The target is a type II toxin-antitoxin system RelE/ParE family toxin from Verrucomicrobiaceae.

Target sequence: MAFRFELIHHPKASIDYLDAKAYFNEIDPDLAKLFEDDFRTALRGLASGRSSTHLYTSGSTLRWVKLRRFSHKVYFDSVDDGQRLILAVVSGKRHPRTILQMLRRRHRSP

Starting minibinder sequence: MNKRERAILSAIFLLFVENGGNFSEEDWELLERILDKLSKESEDEDMKEVFEKFLKFLKKFRKAERKKR

Predicted complex (target, then binder):
């Protein structure tokens, strides 16, 4: 299948995912499988260009998609021609100021 | 951050996500060897930390998968 966007992962966004999967696995391995499935689906949607994405805040280029069954958001930016940089995978329960600081730091040092 | 090392990590990560950790023993050994080497040899301190964390996660995951079988 042809994808519209090449996905590039910030190294710390990869760690975000692994931490979340491990967290859910400690609760219930089936929950971790659902998280993984939703994450995979979100990535496919981002790669295909078919997912509805949301602007992070006015004046920013950053966008996000939410996992179907989890509060987690996958934050990304469109960089270079045809590339989407995955910056973070963050629980909706995280404080907005923490999310802002994280995104600014990672965006500056992709 | 070292651009080549980020690309390597991204490729390994995507493979793990798509495959669900269903690797042969040979592939597990290769992935662990690559991550271990990079965690020790990288001159980028941020990347070293990431390689170490990823390796630790994969080793724990691999051990857990063996016990299920």

All structures and effects on binding described here are computational predictions, not measurements.

## Mutant 1: R6Y

Relative to the starting design, which is the first baseline, R6Y in binder helix 1 is predicted to diminish binding. The arginine rests against target P11 and P110 and hydrogen-bonds to the P110 backbone. The mutant cannot be placed reliably on the target, so loss of that bond is only a possible cause. R6 is kept.

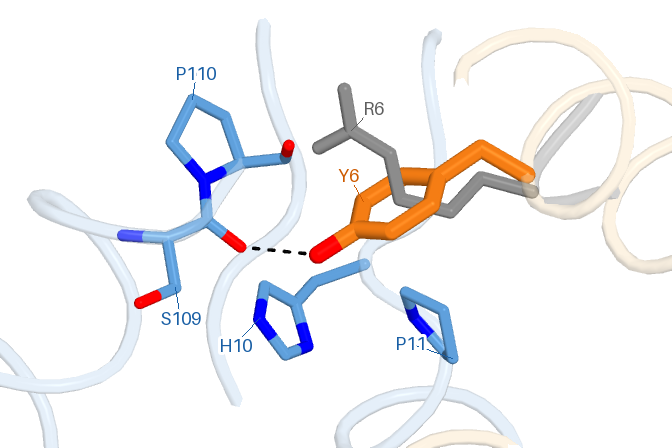
R6Y near target H10, P11, S109 and P110, with the old side chain in gray, the new one in orange and target residues in blue. These views use one predicted model apiece and draw its polar contacts as dashes; only those that persist from model to model count as bonds in the text.

## Mutant 2: F13Q

F13Q, also in helix 1, is predicted to diminish binding sharply. The phenylalanine ring sits among target H9, S14, Y17, L18 and F39. No dependable complex emerges with glutamine, whose polar amide is probably a poor substitute in this largely aromatic and aliphatic site. The baseline is unchanged.

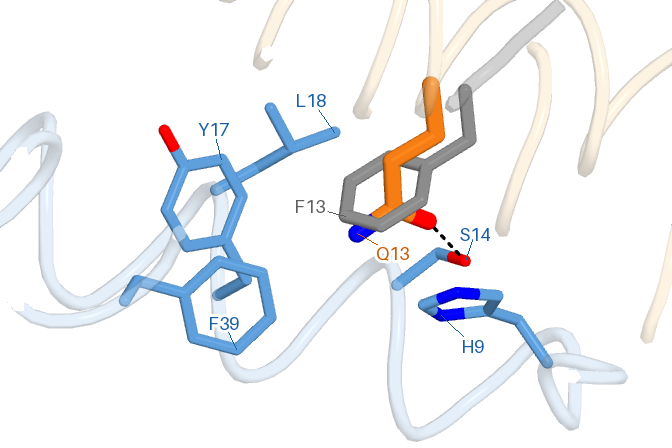
F13Q with target H9, S14, Y17, L18 and F39.

## Mutant 3: V17N

The helix 1 mutation V17N greatly diminishes predicted binding and is discarded. Valine contacts the rings of target Y17 and F39, while its backbone hydrogen-bonds to target R40. The mutant's placement is uncertain, but asparagine plausibly brings unsatisfied polar groups to a surface that suits a compact hydrocarbon.

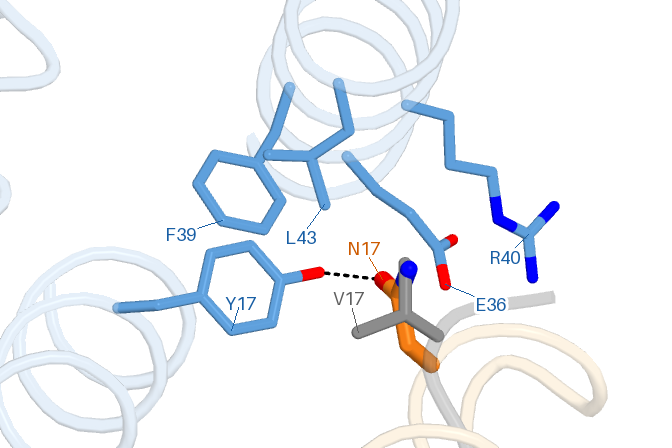
V17N with target Y17, E36, F39, R40 and L43.

## Mutant 4: M1G

At the binder's N-terminus, M1G is predicted to diminish binding. Methionine lies along target H10, P11 and K12, whereas glycine makes no persistent contact. Even this loop residue appears to contribute useful packing, and M1 stays.

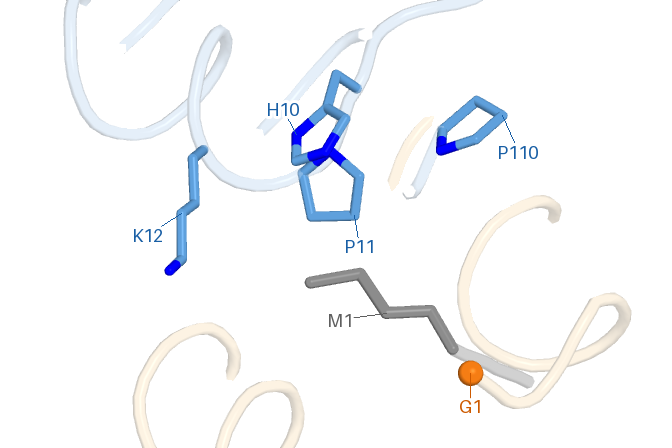
M1G beside target H10, P11, K12 and P110.

## Mutant 5: E18K/V50Y/F54M

Together, E18K/V50Y/F54M are predicted to diminish binding severely. In the baseline, E18 on helix 1 forms a salt bridge with target R44. On helix 3, V50 meets target P11 and I15, and F54 meets target L18. The mutant has no reliable binding geometry. Charge reversal, crowding and loss of a ring could each contribute, but their effects cannot be separated. None is retained.

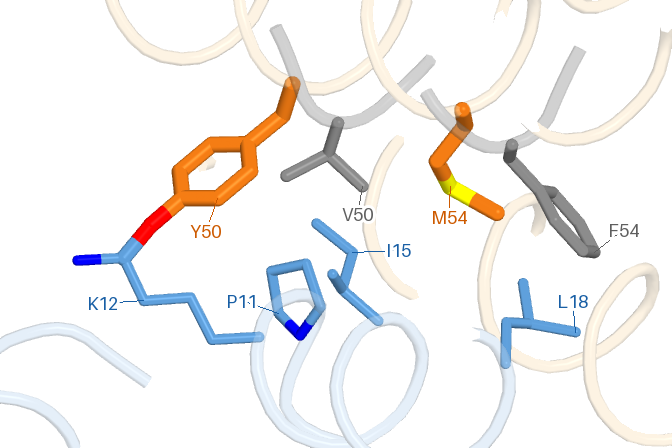
V50Y and F54M with target P11, K12, I15 and L18.

## Mutant 6: F13N

Predicted binding is greatly diminished by F13N. The model gives no trustworthy position for asparagine, which is probably too short and polar to replace a ring spanning target H9, S14, Y17, L18 and F39. As with glutamine, the mutation is dropped.

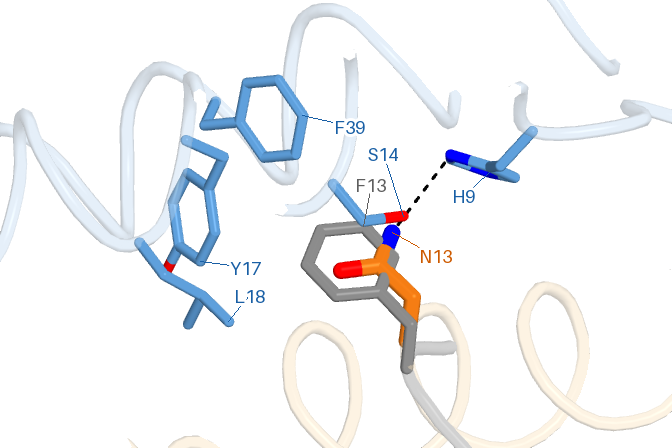
F13N among target H9, S14, Y17, L18 and F39.

## Mutant 7: A64E

A64E, late in helix 3, is predicted to boost binding. Alanine has no lasting contact with the target, and the longer glutamate only grazes target N25. Meanwhile, binder F57 loses its packing against target K21. These contacts do not readily explain the gain. A64E joins the baseline.

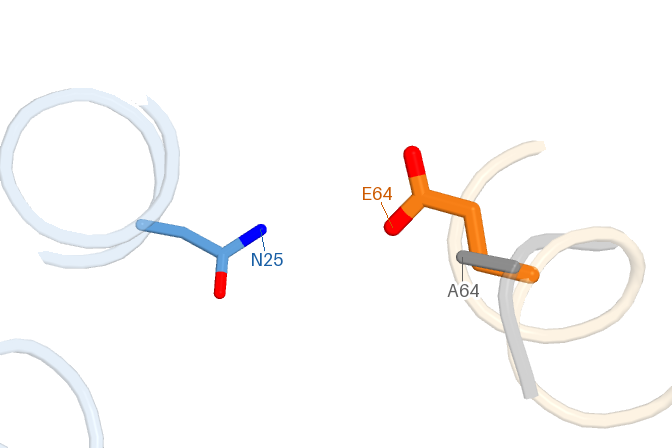
A64E beside target N25.

## Mutant 8: V17Y

On the new baseline, V17Y is predicted to diminish binding strongly. Valine provides packing against target F39 and a backbone hydrogen bond to target R40, while the tyrosine mutant cannot be positioned with confidence. Taken with V17N, this suggests that the site needs a side chain both small and nonpolar. Valine remains.

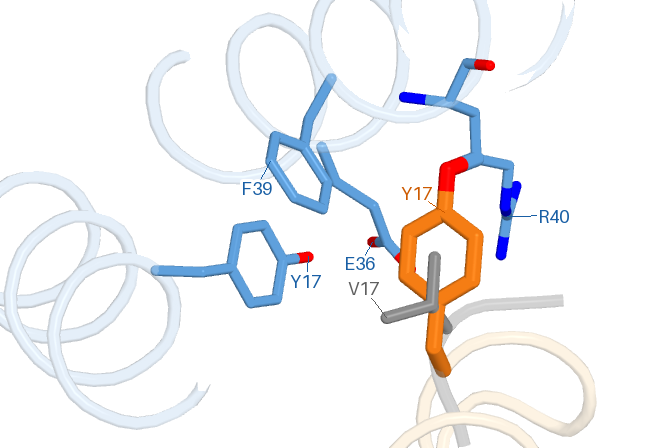
V17Y with target Y17, E36, F39 and R40.

## Mutant 9: F13L

F13L markedly diminishes predicted binding and is not kept. Leucine still reaches target H9, S14 and Y17, but no longer L18 or F39. Nearby contacts also shift: binder M1 exchanges target H10 and K12 for P110, binder R6 trades packing against target P110 for I8, and binder F16 gains target K21. Hydrophobicity alone seems insufficient without the reach and flat face of the ring.

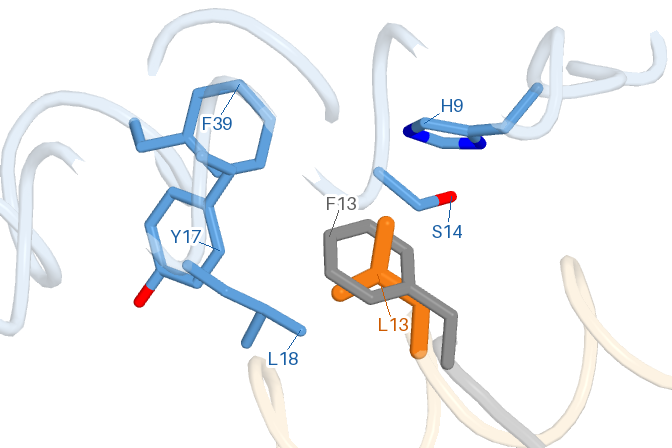
F13L with target H9, S14, Y17, L18 and F39.

## Mutant 10: F13M

F13M is also predicted to diminish binding greatly, and it yields no well-defined complex. Methionine is long and nonpolar, but its flexible chain may not reproduce the fit of a rigid ring against target H9, Y17 and F39. Polar and nonpolar replacements alike thus point to a need for phenylalanine's shape, and F13 stays.

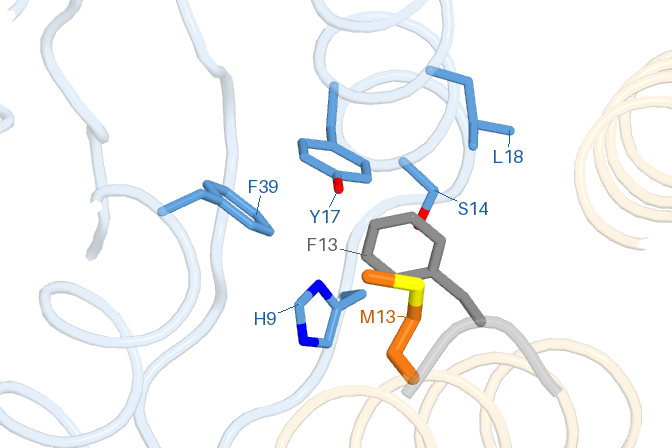
F13M among target H9, S14, Y17, L18 and F39.

## Mutant 11: L14M

In helix 1, L14M boosts predicted binding and is carried forward. Both leucine and methionine lie against target H9, so no clear change in contacts accounts for the result. The unbranched methionine may simply adapt better to the local surface.

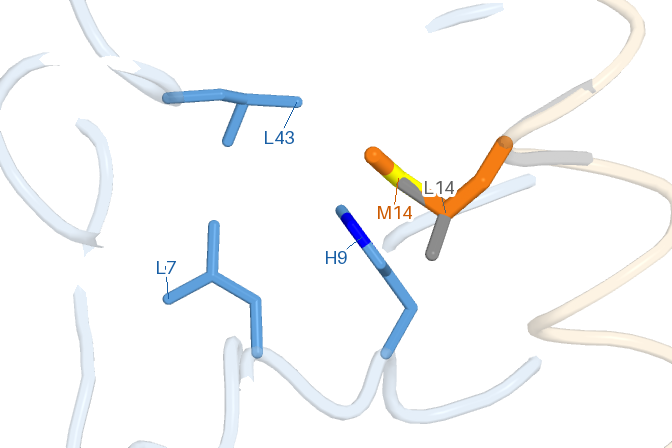
L14M near target L7, H9 and L43.

## Mutant 12: K53I

K53I in helix 3 is predicted to boost binding substantially. Lysine only brushes target I15, whereas isoleucine packs against it. Binder F16, F54 and F57 also gain contacts with target K21, S14 and D19, respectively, although binder M1 loses target H10. Covering I15 with a branched hydrocarbon probably helps the binder settle against this target helix. The baseline now carries L14M/K53I/A64E.

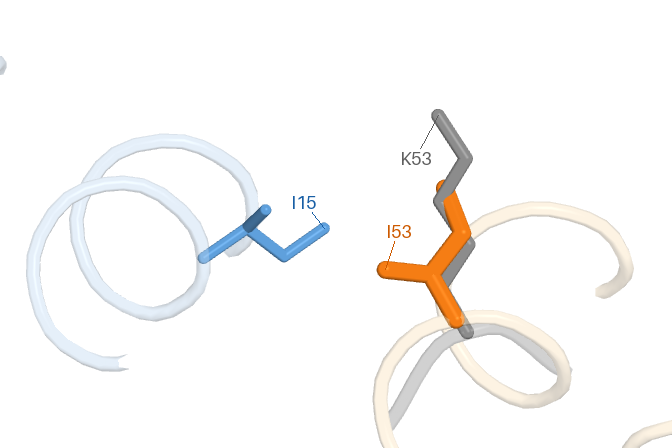
K53I beside target I15.

## Mutant 13: F57E

One turn farther along helix 3, F57E is predicted to diminish binding sharply. Phenylalanine covers target L18, D19 and A22. Glutamate keeps only the L18 packing and brings its negative charge close to that of D19. Repulsion is a likely cause, perhaps compounded by the lost packing, and the mutation is rejected.

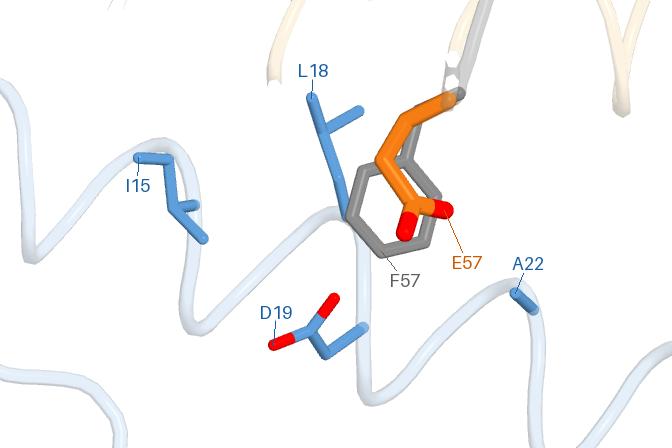
F57E with target I15, L18, D19 and A22.

## Mutant 14: R6H/M14Q/G20A

The combination R6H/M14Q/G20A diminishes predicted binding, leaving the baseline as it is. Histidine preserves the arginine's contacts with target P11 and P110, including the hydrogen bond. M14 packs against target H9 and L43 in this baseline, but glutamine merely skims H9. In the loop after helix 1, G20 lightly touches target K21, E36 and R40, and alanine keeps only the touch on R40.

Binder M1 also moves from target P11 to P110, and binder F16 loses target K21. Reduced packing at position 14 is a plausible cause, though no mutant isolates it.

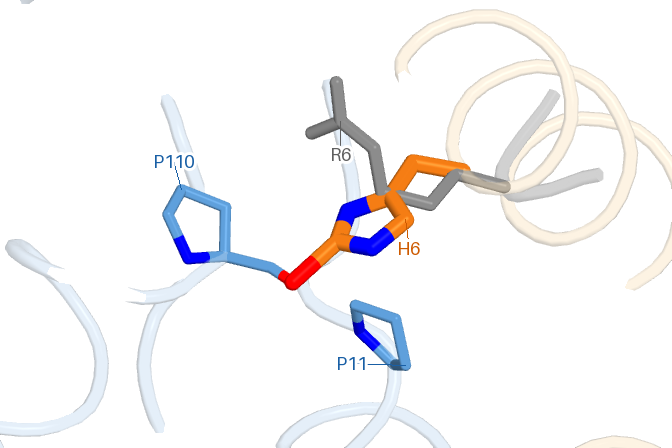
R6H beside target P11 and P110.

## Mutant 15: M1I/R6Y/E18Y

M1I/R6Y/E18Y is predicted to diminish binding and is set aside. Binder residue 1 shifts from target P11 to P110. Y6 spreads over target I8, H9, P11 and P110 but lacks the arginine's hydrogen bond. Y18 lies against target R40 and R44, replacing a backbone hydrogen bond to the former and a salt bridge with the latter. The added packing apparently fails to compensate for the lost polar interactions, although each mutation's share is unknown.

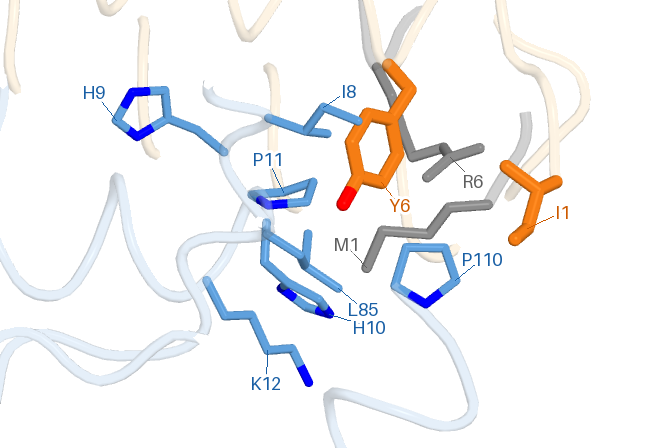
R6Y and M1I with target I8, H9, H10, P11, K12, L85 and P110.

## Mutant 16: F54L

With F54L, predicted binding is severely diminished. The helix 3 phenylalanine contacts target S14, I15 and L18, and the leucine mutant has no dependable placement. A smaller aliphatic side chain probably cannot span these adjacent turns of the target helix. F54 is retained.

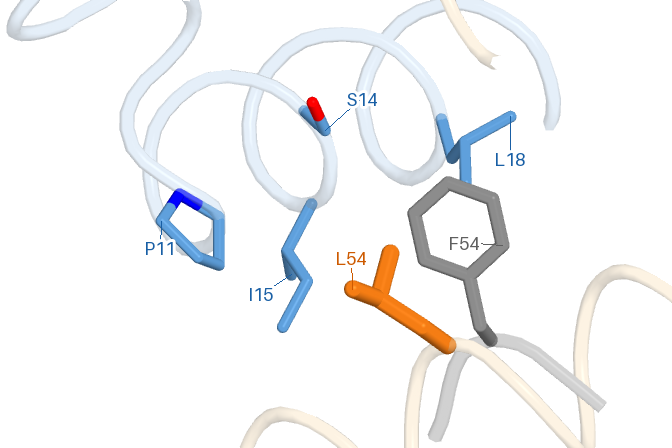
F54L with target P11, S14, I15 and L18.

## Mutant 17: S10Q/F57K/K68R

S10Q/F57K/K68R is predicted to boost binding, and all three mutations enter the baseline. In helix 1, serine scarcely reaches target H9, whereas glutamine lies against I8 and H9 and hydrogen-bonds to the backbone of L7 and H9 in the target strand. In helix 3, K57 gives up target A22 but keeps L18 and D19, forming a salt bridge with the aspartate. R68 turns a glancing contact with target P29 into packing and hydrogen-bonds to target N25.

Elsewhere, the backbone of binder G20 gains a hydrogen bond to target K21, and binder M1 loses target P11. No single mutation can be credited, although the contrast with F57E is consistent with positive charge suiting position 57.

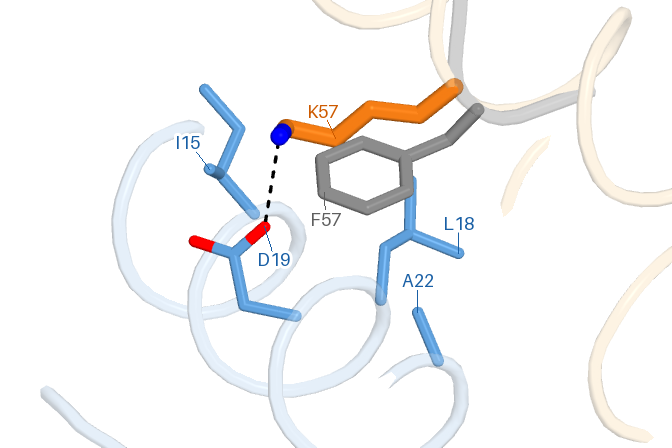
F57K with target I15, L18, D19 and A22.

## Mutant 18: F16Q

F16Q in helix 1 diminishes predicted binding. Packing against target Y17, L18 and K21 gives way to a hydrogen bond with target E36. Binder E64 gains a hydrogen bond to target N25, but binder E18 and G20 lose their backbone bonds to target R40 and K21, and binder F61 loses target L18. The new polar contacts seem to be worth less than the ring and the arrangement it supports, so F16 stays.

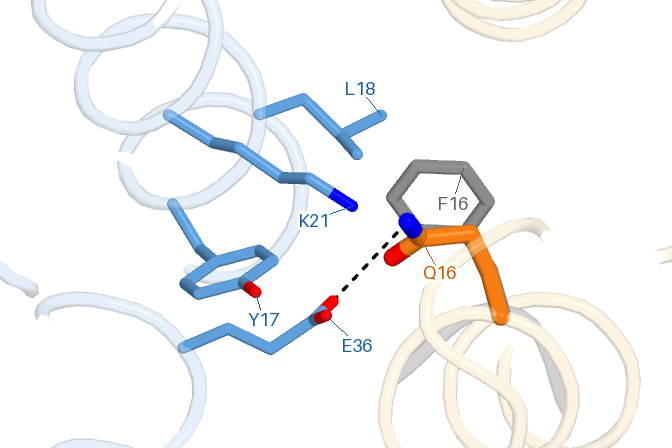
F16Q with target Y17, L18, K21 and E36.

## Mutant 19: R6F/F54L/L58A

R6F/F54L/L58A is predicted to diminish binding greatly and is not adopted. In the baseline, R6 hydrogen-bonds to the backbone of target P110, F54 covers target S14, I15 and L18, and L58 in helix 3 just reaches target L18. The mutant's contacts cannot be assigned reliably. F54L is strongly unfavorable alone and could account for the result, leaving the roles of the other two mutations unresolved.

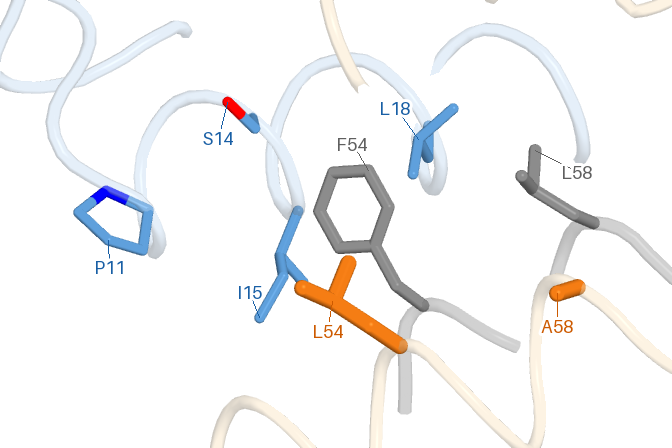
F54L and L58A with target P11, S14, I15 and L18.

## Final design and target preferences

The best design overall is mutant 17, which carries S10Q/L14M/K53I/F57K/A64E/K68R relative to the start. Together these mutations are predicted to boost binding greatly, and the interface is modelled with confidence.

Final sequence: MNKRERAILQAIFMLFVENGGNFSEEDWELLERILDKLSKESEDEDMKEVFEIFLKKLKKFRKEERKRR

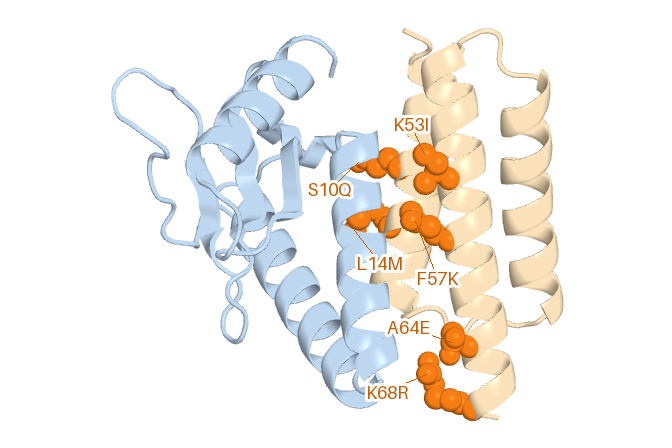
The final complex, with the target in pale blue, the binder in pale orange and side chains that differ from the start as orange spheres.

The predictions favor a hydrophobic center built from binder helices 1 and 3. On helix 1, this means phenylalanine at 13 against target H9, S14, Y17 and F39, another at 16 against target Y17, L18 and K21, a compact valine at 17, and methionine at 14 near target H9 and L43. On helix 3, it means isoleucine at 53 over target I15 and phenylalanine at 54 across target S14, I15 and L18.

Around this center, the favored design gives polar side chains specific partners: R6 and Q10 bond to the target backbone, E18 pairs with target R44, K57 with target D19, and R68 with target N25. Support for most of these comes from combined mutations. Glutamate at 64 is also favored, without a clear structural reason.

The predictions disfavor replacing the binder's rings at 13, 16 or 54 with nonaromatic side chains, putting a polar or bulky residue at 17, removing the side chain at 1, introducing tyrosine at 6, and placing negative charge at 57 beside target D19.